The starting design was an antibody Fv directed at an SMI1-KNR4 cell-wall protein from Bacillales. It sat mainly across one long loop of the target, with VH covering much of that loop and VL reaching over to a neighbouring turn. Nothing here was measured: structures and outcomes alike were computed. Residues are numbered sequentially along each chain, not by an antibody scheme.

Target sequence: MKDIINLIYGGKPGVDEETLNTTENSLGASFPSQYKELVKLINNCEIGEWIFYPIKDPKNIRKTWDDIVRNNQPSVRFTHIPEDLIQFAENGTGNKLCFKINNNKMEEAIYFWDCETGLTEKIADNLKQFIQQEYELDNEVDLDDE

Starting design: VH: QVQLQESGAEVMKPGASVKISCKATGYVTPRFFIEWMKQRPGGGLEYIGEILVNTGIAYYNEKFKGKATFTADTSSNTAYMQLSSLTSEDSAVYYCARLVNNYYYWGQGTTLTVSS VL: DIELTQSPATLSVTPGDSVSLSCRASQSVKKHLHWYQQKSHEPPRLLIKYASTLESGIPSRFSGSGSGTDFTLSINSVETEDFGMYFCGQSNKAPITFGGGTKLEIK

Modelled complex:
């Protein structure tokens, strides 16, 4: 994960293992290992168009109050997203990036939930692959080399 | 094999309270939501609200605040809806429902009749 | 709350006819409009989600269209099993609301 962290902009300070465990307990499933590596380095990061929900950080509640747990509760998640999906990022369109829960664990694969169709599609095998794909897309559309 | 089993039909007097149960079996995860719906005879569905069973956190349609109260028993995977201060307007079939992996699963419905 | 108005209230047809059912929202629900079928003494069944996405296992004679405020459920060549009640429901804005239904009946 550290080898690609330089491709990521924005964010808040990373969180510790205890903070992650609290969040996992609240969600009822353990996070994928690559996601845990990322949020220990950078919380609430931006990757391409995607803004990752923060892990609520006791050291910075004011900046992390709109966290991943809150965004997966009835009062906020209020859509027909399947219960076995945990949304972890959004891009302002209503579309979501999700982890899928299997046996109390979130799978490493990255799923896209389409708010226009209600369909879910696997778009990457893991978070590192997703980040690399987003970086390659950003470089392909950047034609300004002045 | 998602299954939702609701409690049996109820006949109640005006002013009473009733508690309807919805037990999830077959496919049960630590984290799941139960939605509650009301359907009057010959009418459409009304969304009452939903509860996240593992935390007890609930959302209520404003129309049903003060009428409906949701609770849950995590150890038995059972959600409850209490309807208070019953009137004839509460006579309906009440459904619980669950959305699992693109399929919407329903309980069998609980018929509530409120009559003097 | 967003009101959903379904028309007609009743639609009498012969098997083999093609029909369209209308649902109009009081304000935009984008594509967050879903169609349900309900047969007598049964819970509702989801047919179409997000205006036009056919739910798994639903026959291809069902289709949906629309966005914003005006939505249509179409049934090409109605079969005897299709008679019953049809509801639209929106999930764009809390609370979830439903239309009053269209009864599809044999002529």
């Amino acid at each position: 994960m550290k080898d690609i962290i330089n491709l990521i902009y924005g964010g808040k300070p990373g969180v510790d293992e205890e903070t992650l465990n609290t969040t996992e307990n609240s969600l009822g499933a353990s996070f994928p290992s690559q996601y845990k590596e990322l949020v220990k380095l950078i919380n609430n990061c931006e990757i391409g168009e995607w803004i990752f929900y923060p892990i609520k950080d006791p050291k910075n509640i004011r900046k992390t109050w709109d966290d991943i747990v809150r965004n997966n509760q009835p009062s906020v998640r209020f859509t027909h997203i399947p219960e076995d999906l945990i949304q972890f990022a959004e891009n302002g369109t209503g579309n979501k990036l999700c982890f899928k829960i299997n046996n109390n664990k979130m799978e490493e694969a990255i799923y896209f939930w389409d708010c226009e169709t209600g369909l879910t599609e696997k778009i990457a095998d893991n978070l590192k692959q997703f980040i690399q794909q987003e970086y390659e897309l950003d470089n392909e559309v950047d034609l300004d080399d002045e | 094999q998602v299954q939702l089993q609701e409690s049996g039909a109820e006949v109640m007097k005006p002013g009473a309270s009733v508690k309807i149960s919805c037990k999830a079996t077959g496919y049960v995860t630590p984290r799941f939501f139960i939605e509650w719906m009301k359907q009057r005879p010959g009418g459409g569905l009304e969304y009452i609200g939903e509860i996240l069973v593992n935390t007890g956190i609930a959302y209520y349609n404003e129309k049903f605040k003060g009428k409906a109260t949701f609770t849950a028993d995590t150890s038995s995977n059972t959600a409850y809806m209490q309807l208070s201060s019953l009137t004839s307007e509460d006579s309906a079939v009440y459904y619980c429902a669950r959305l699992v992996n693109n399929y919407y699963y329903w309980g069998q419905g609980t018929t509530l009749t409120v009559s003097s | 709350d967003i009101e959903l108005t379904q028309s007609p209230a009743t639609l009498s047809v012969t098997p083999g006819d093609s029909v369209s059912l209308s649902c109009r929202a009081s304000q935009s629900v984008k594509k967050h409009l879903h169609w349900y079928q309900q047969k007598s003494h049964e819970p509702p069944r989801l047919l179409i989600k997000y205006a036009s996405t056919l739910e798994s296992g639903i026959p291809s004679r069902f289709s949906g269209s629309g966005s914003g405020t005006d939505f249509t459920l179409s049934i090409n060549s109605v079969e005897t099993e299709d008679f019953g009640m049809y509801f639209c429901g929106q999930s764009n804005k809390a609370p979830i609301t439903f239309g009053g239904g269209t009864k599809l009946e044999i002529k």

VH F33, E50, L52 and Y59 surrounded target P74, while CDR-H3 followed target H80 to E83, where VH R98 formed a salt bridge. VL Y50 lay against target W113 and C115 to G118. This design was the first parent sequence, the best so far, on which each candidate was built and against which it was judged.

The first candidate was VH F32W + VH R98K. F32, in CDR-H1, only grazed target E83, the salt-bridge partner of R98 in CDR-H3. Predicted binding was weaker, and the model could not place the Fv reliably. Lysine keeps the charge but lacks arginine's forked hydrogen-bonding group, and tryptophan adds bulk, so either could have been responsible.

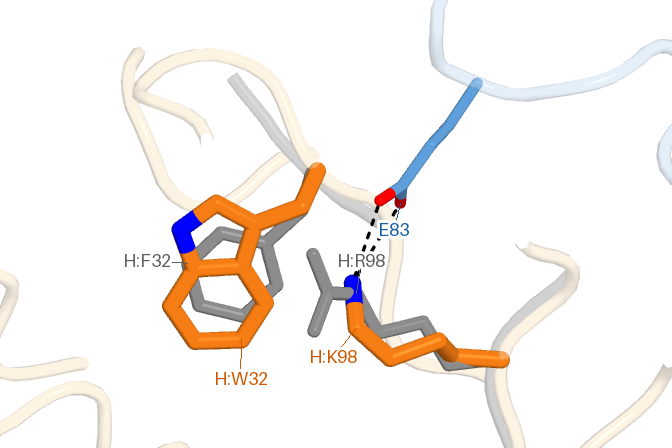
VH F32W + VH R98K beside target E83, with old side chains in gray, new ones in orange and target residues in blue. Dashes in these pictures mark polar contacts in a single prediction; some don't hold up in repeat predictions, and the text doesn't count them.

VL A94L changed a CDR-L3 alanine that had no consistent contact with the target. The modelled interaction got stronger, and this became the parent sequence. Leucine rested against target F78, although VL H34 loosened its contact with target H80. The longer nonpolar side chain probably reached an aromatic surface that alanine was too short to cover.

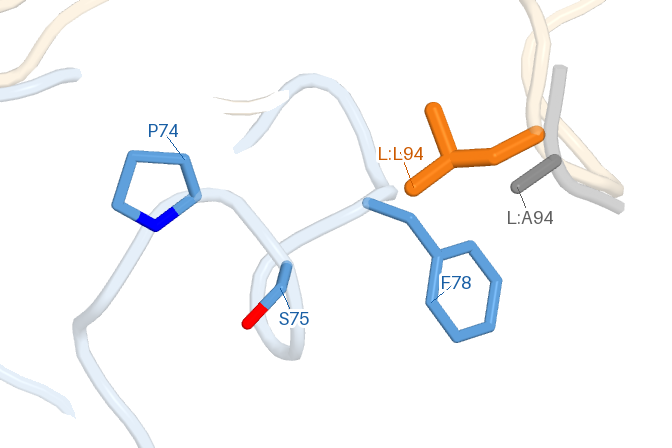
VL A94L with target P74, S75 and F78.

Next came VL H34L + VL T53K. H34, in CDR-L1, now just brushed target H80, while T53, in CDR-L2, hydrogen-bonded to the backbone of target T117 and leaned on target L119. The candidate was expected to be a much weaker binder, and its placement was uncertain. Removing a polar ring near H80 or putting a long, charged chain beside L119 could each have hurt.

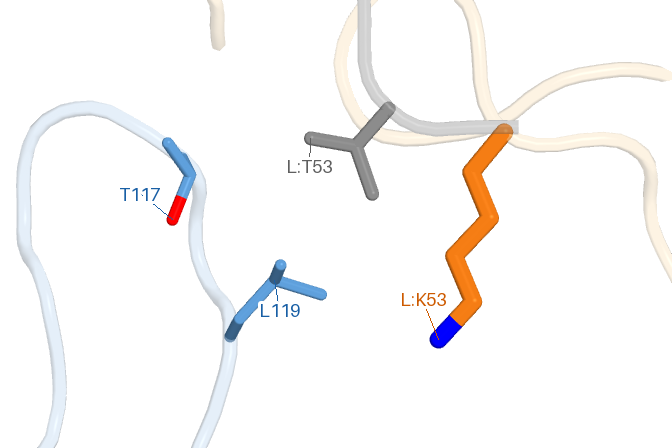
VL T53K with target T117 and L119.

VH N54R replaced a CDR-H2 residue that skimmed target S26, L27 and G28. Predicted binding was about the same, so the parent sequence stayed. Arginine made only a glancing contact with G28. Elsewhere, VH T29 gained a hydrogen bond to target E83 as VH R31 lost one, among other exchanges. Position 54 seemed to lie at the rim, where a long side chain can point into solvent.

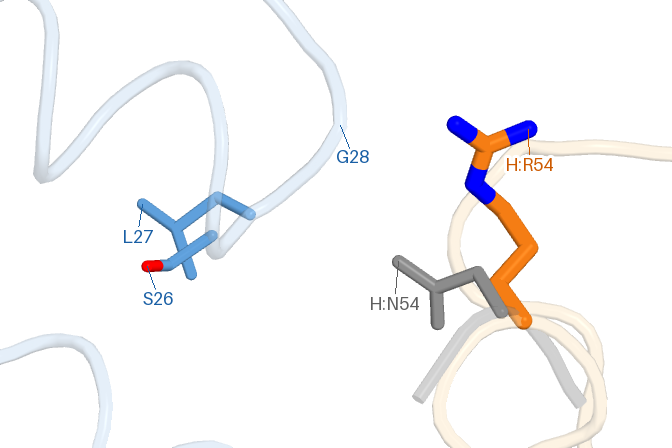
VH N54R with target S26, L27 and G28.

In VH E50Y + VL K31E, the CDR-H2 glutamate had rested on target P74, and the CDR-L1 lysine had lightly touched target E116. By the model, this candidate was far less likely to bind, and no dependable arrangement emerged. Tyrosine may have crowded P74, or the new glutamate may have repelled E116; the pairing left the cause open.

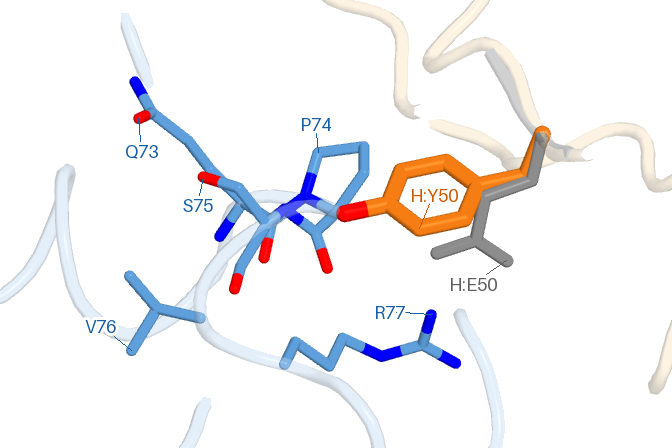
VH E50Y overlaid on the parent sequence's pose, with target Q73 to R77.

VL Y50T altered the CDR-L2 tyrosine that hydrogen-bonded to the backbone of target H80 and lay against target W113, E116, T117 and G118. The modelled interaction got much weaker, and the Fv had no clear seat on the target. Threonine was probably too short to cover the turn or reach H80, whereas tyrosine did both with its flat ring and distant hydroxyl.

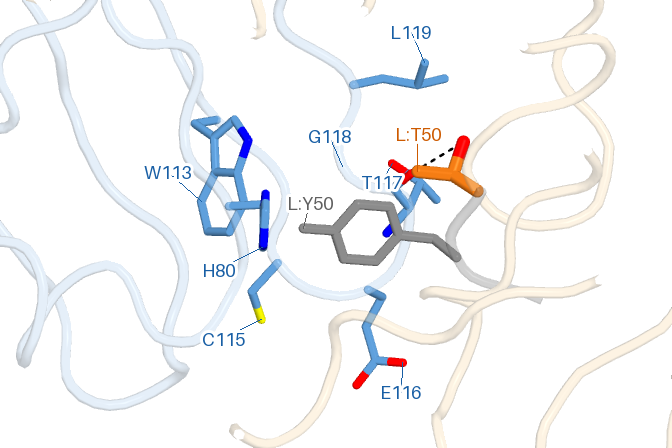
VL Y50T with target H80, W113 and C115 to L119.

VH R31Q changed a CDR-H1 arginine that lay along target L27 and I86 and hydrogen-bonded to the backbone of target N72 and E83. Predicted binding was far weaker, with no trustworthy model of the complex. Arginine offers a long aliphatic stem for nonpolar neighbours and a charged tip for backbone carbonyls. The shorter, neutral glutamine likely could not supply both.

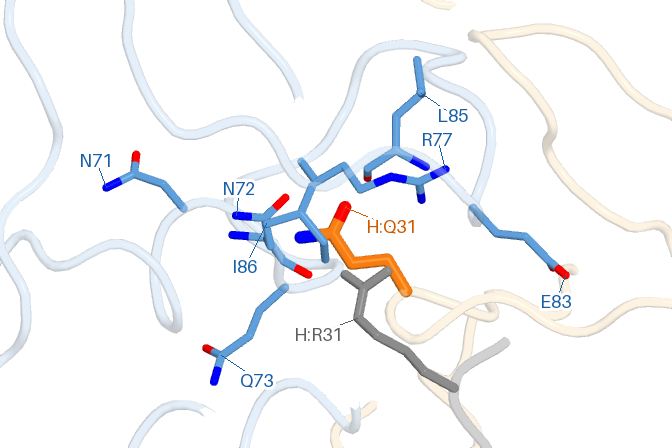
VH R31Q overlaid on the parent sequence's pose, with target residues including N72, E83 and I86.

The following candidate was VH L52D + VL S91N. L52, in CDR-H2, touched target P74, and S91, in CDR-L3, sat against target H80. It was expected to be a much weaker binder, and its position could not be settled. Aspartate would put a charge against a nonpolar proline ring, and asparagine might crowd H80, but neither was tested alone.

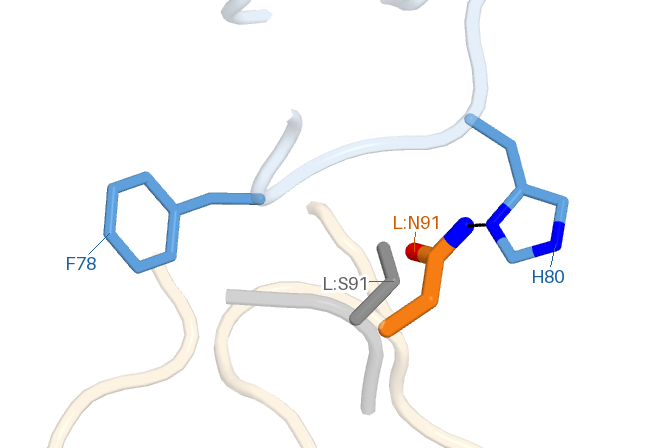
VL S91N with target F78 and H80.

VH E35D + VH A58I involved a CDR-H1 residue that grazed target H80 and a CDR-H2 residue that grazed target P74. The modelled interaction became much weaker. Neither new side chain held a target contact. VL K31 settled against target E116, but VH Y59 left target P74 and VH L99 lost its backbone hydrogen bond to target E83. The effect was probably indirect, through a shift in the loops these positions support.

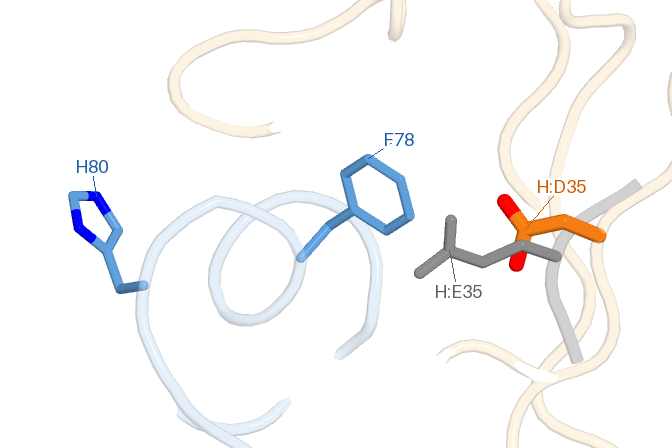
VH E35D with target F78 and H80.

VH Y104F + VL L94G removed the hydroxyl from a CDR-H3 tyrosine lying against target H80, along with the leucine side chain on target F78. The candidate was far less likely to bind, by the model, which found no convincing placement. Glycine would have given up the nonpolar contact and loosened CDR-L3, though the missing hydroxyl may also have mattered.

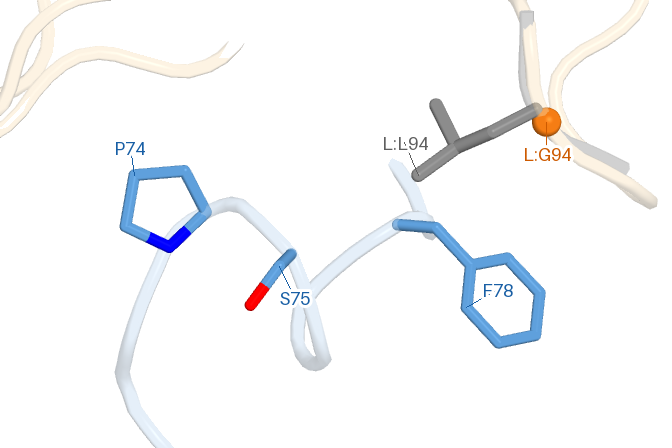
VL L94G overlaid on the parent sequence's pose, with target P74, S75 and F78.

VH Y104F + VL L94F changed the same neighbours of target H80 and F78, this time putting a ring at VL 94. Predicted binding was again much weaker, and the geometry was unresolved. The shared Y104F could explain both results, but glycine being too small and phenylalanine too bulky would fit equally well.

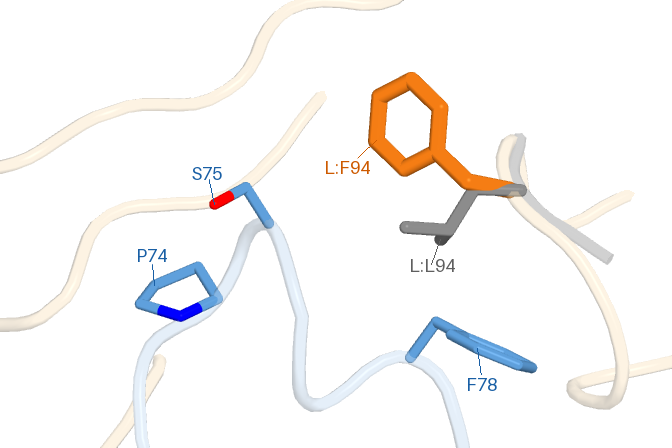
VL L94F overlaid on the parent sequence's pose, with target P74, S75 and F78.

In VH Y27G + VL T53S, the CDR-H1 tyrosine had only brushed target D84 and I101, while the threonine had engaged target T117 and L119. The modelled interaction was essentially unchanged, and the parent sequence was kept. Glycine made no lasting contact and serine merely grazed T117. VH Y104 gained a hydrogen bond to target H80, while VH L99's backbone bond and VH V100's contact with target E83 were lost, as was VL L94's contact with target F78. The contacts did not explain why these losses cost so little.

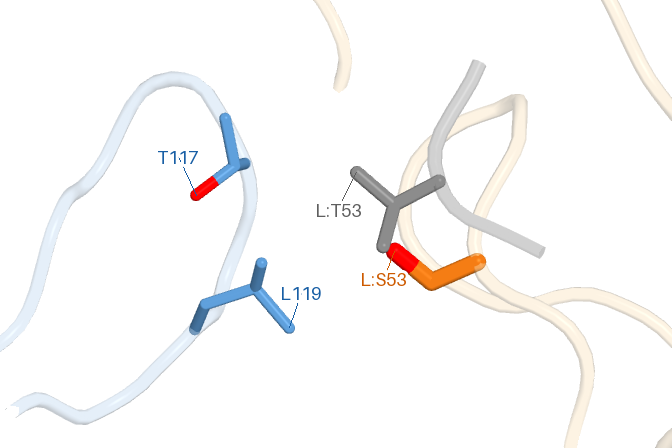
VL T53S with target T117 and L119.

VH F32V shrank the CDR-H1 residue that skimmed target E83. Predicted binding was much stronger, and the candidate became the parent sequence. Valine itself still only skimmed E83, but its neighbours shifted. VH P30 gained contacts with target G28 and I101, and VH R31 traded its hydrogen bond to the E83 backbone for one to target L27. A smaller side chain probably let the loop settle closer, a reading consistent with the earlier tryptophan candidate.

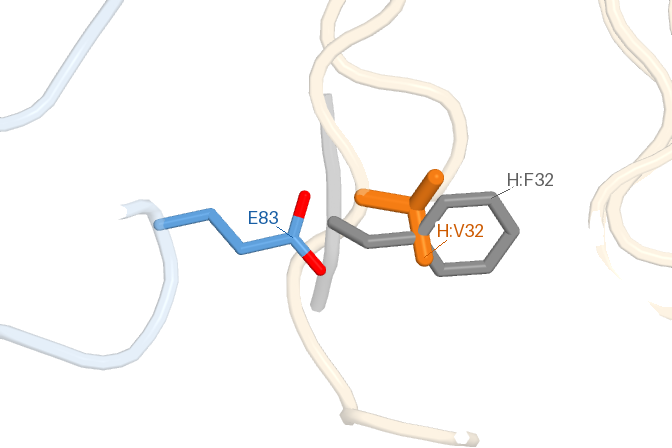
VH F32V with target E83.

VH R31N revisited the arginine, which now hydrogen-bonded to the backbone of target L27 and N72 and lay against target L27, I86 and I101. The candidate was expected to be a far weaker binder and could not be positioned with confidence. Like glutamine, asparagine presumably lacked the reach and charge that this site favored.

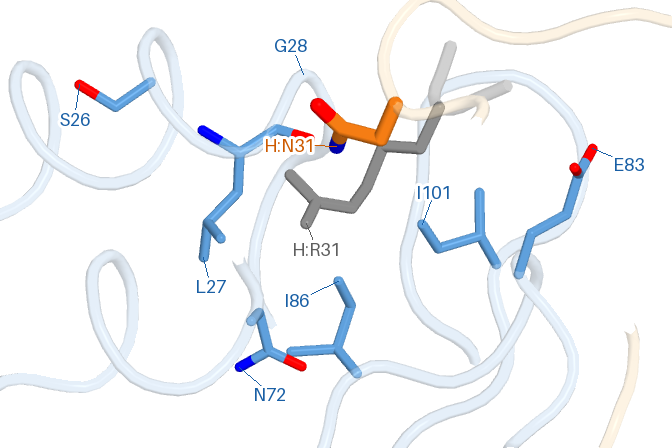
VH R31N overlaid on the parent sequence's pose, with target residues including L27, N72, I86 and I101.

VH L99Y + VH N101G changed CDR-H3. L99 lay along target H80, I81 and P82, with a backbone-to-backbone hydrogen bond to target E83, and N101 grazed target D84. The modelled interaction got stronger, and both mutations were kept. Tyrosine retained leucine's contacts, and glycine stayed marginally in touch with D84. VH Y27 gained a hydrogen bond to D84, while VL S91 left H80. The ring may have covered P82 more broadly, or glycine may have made room near D84; the credit could not be divided.

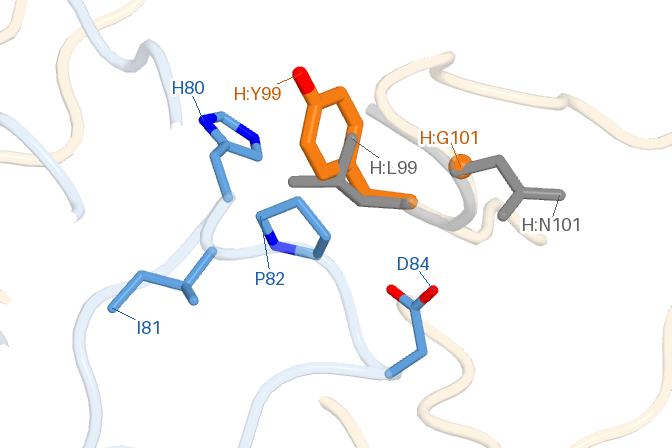
VH L99Y + VH N101G with target H80, I81, P82 and D84.

That candidate was the best overall, carrying VH F32V + VH L99Y + VH N101G + VL A94L. Its predicted binding was much stronger than the starting design's, and its interface was modelled with confidence.

Final design: VH: QVQLQESGAEVMKPGASVKISCKATGYVTPRVFIEWMKQRPGGGLEYIGEILVNTGIAYYNEKFKGKATFTADTSSNTAYMQLSSLTSEDSAVYYCARYVGNYYYWGQGTTLTVSS VL: DIELTQSPATLSVTPGDSVSLSCRASQSVKKHLHWYQQKSHEPPRLLIKYASTLESGIPSRFSGSGSGTDFTLSINSVETEDFGMYFCGQSNKLPITFGGGTKLEIK

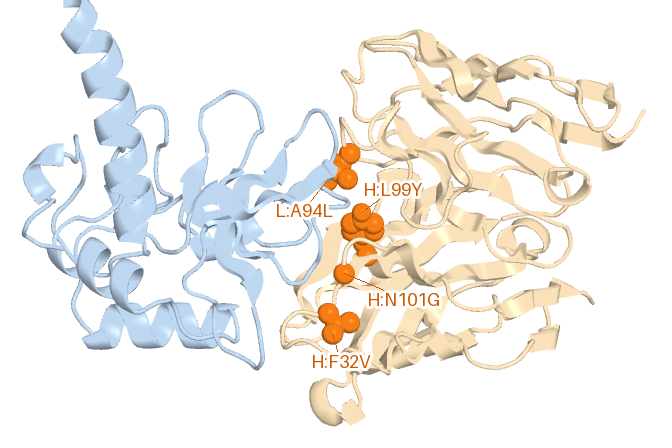
The final complex, with the target in pale blue, the binder in pale orange and side chains that differ from the start as orange spheres.

Against this target, the predictions favored a long, positively charged arginine at VH 31, reaching target L27, N72 and I86, and a tyrosine at VL 50, covering target W113 to G118. Next to the arginine, they favored a compact valine at VH 32. At VL 94 they preferred leucine to alanine, although its partner shifted from target F78 to S75 in the final model.

The favored design also held target E83 with the VH R98 salt bridge and backbone hydrogen bonds, laid VH Y99 and Y104 against target H80, kept VH 101 small, and enclosed target P74 with VH F33, E50, L52 and Y59. VH 54 tolerated a larger, charged side chain, and VH Y27G + VL T53S was tolerated as a pair.

The clearest thing to avoid, by the model, was shortening VH R31 or VL Y50. On the less certain evidence of paired mutations, the predictions also argued against bulk at VH 32, 50 or 58, new acidic groups facing target P74 or E116, and changes to VH E35, VH Y104, VL H34 or VL S91 around target H80.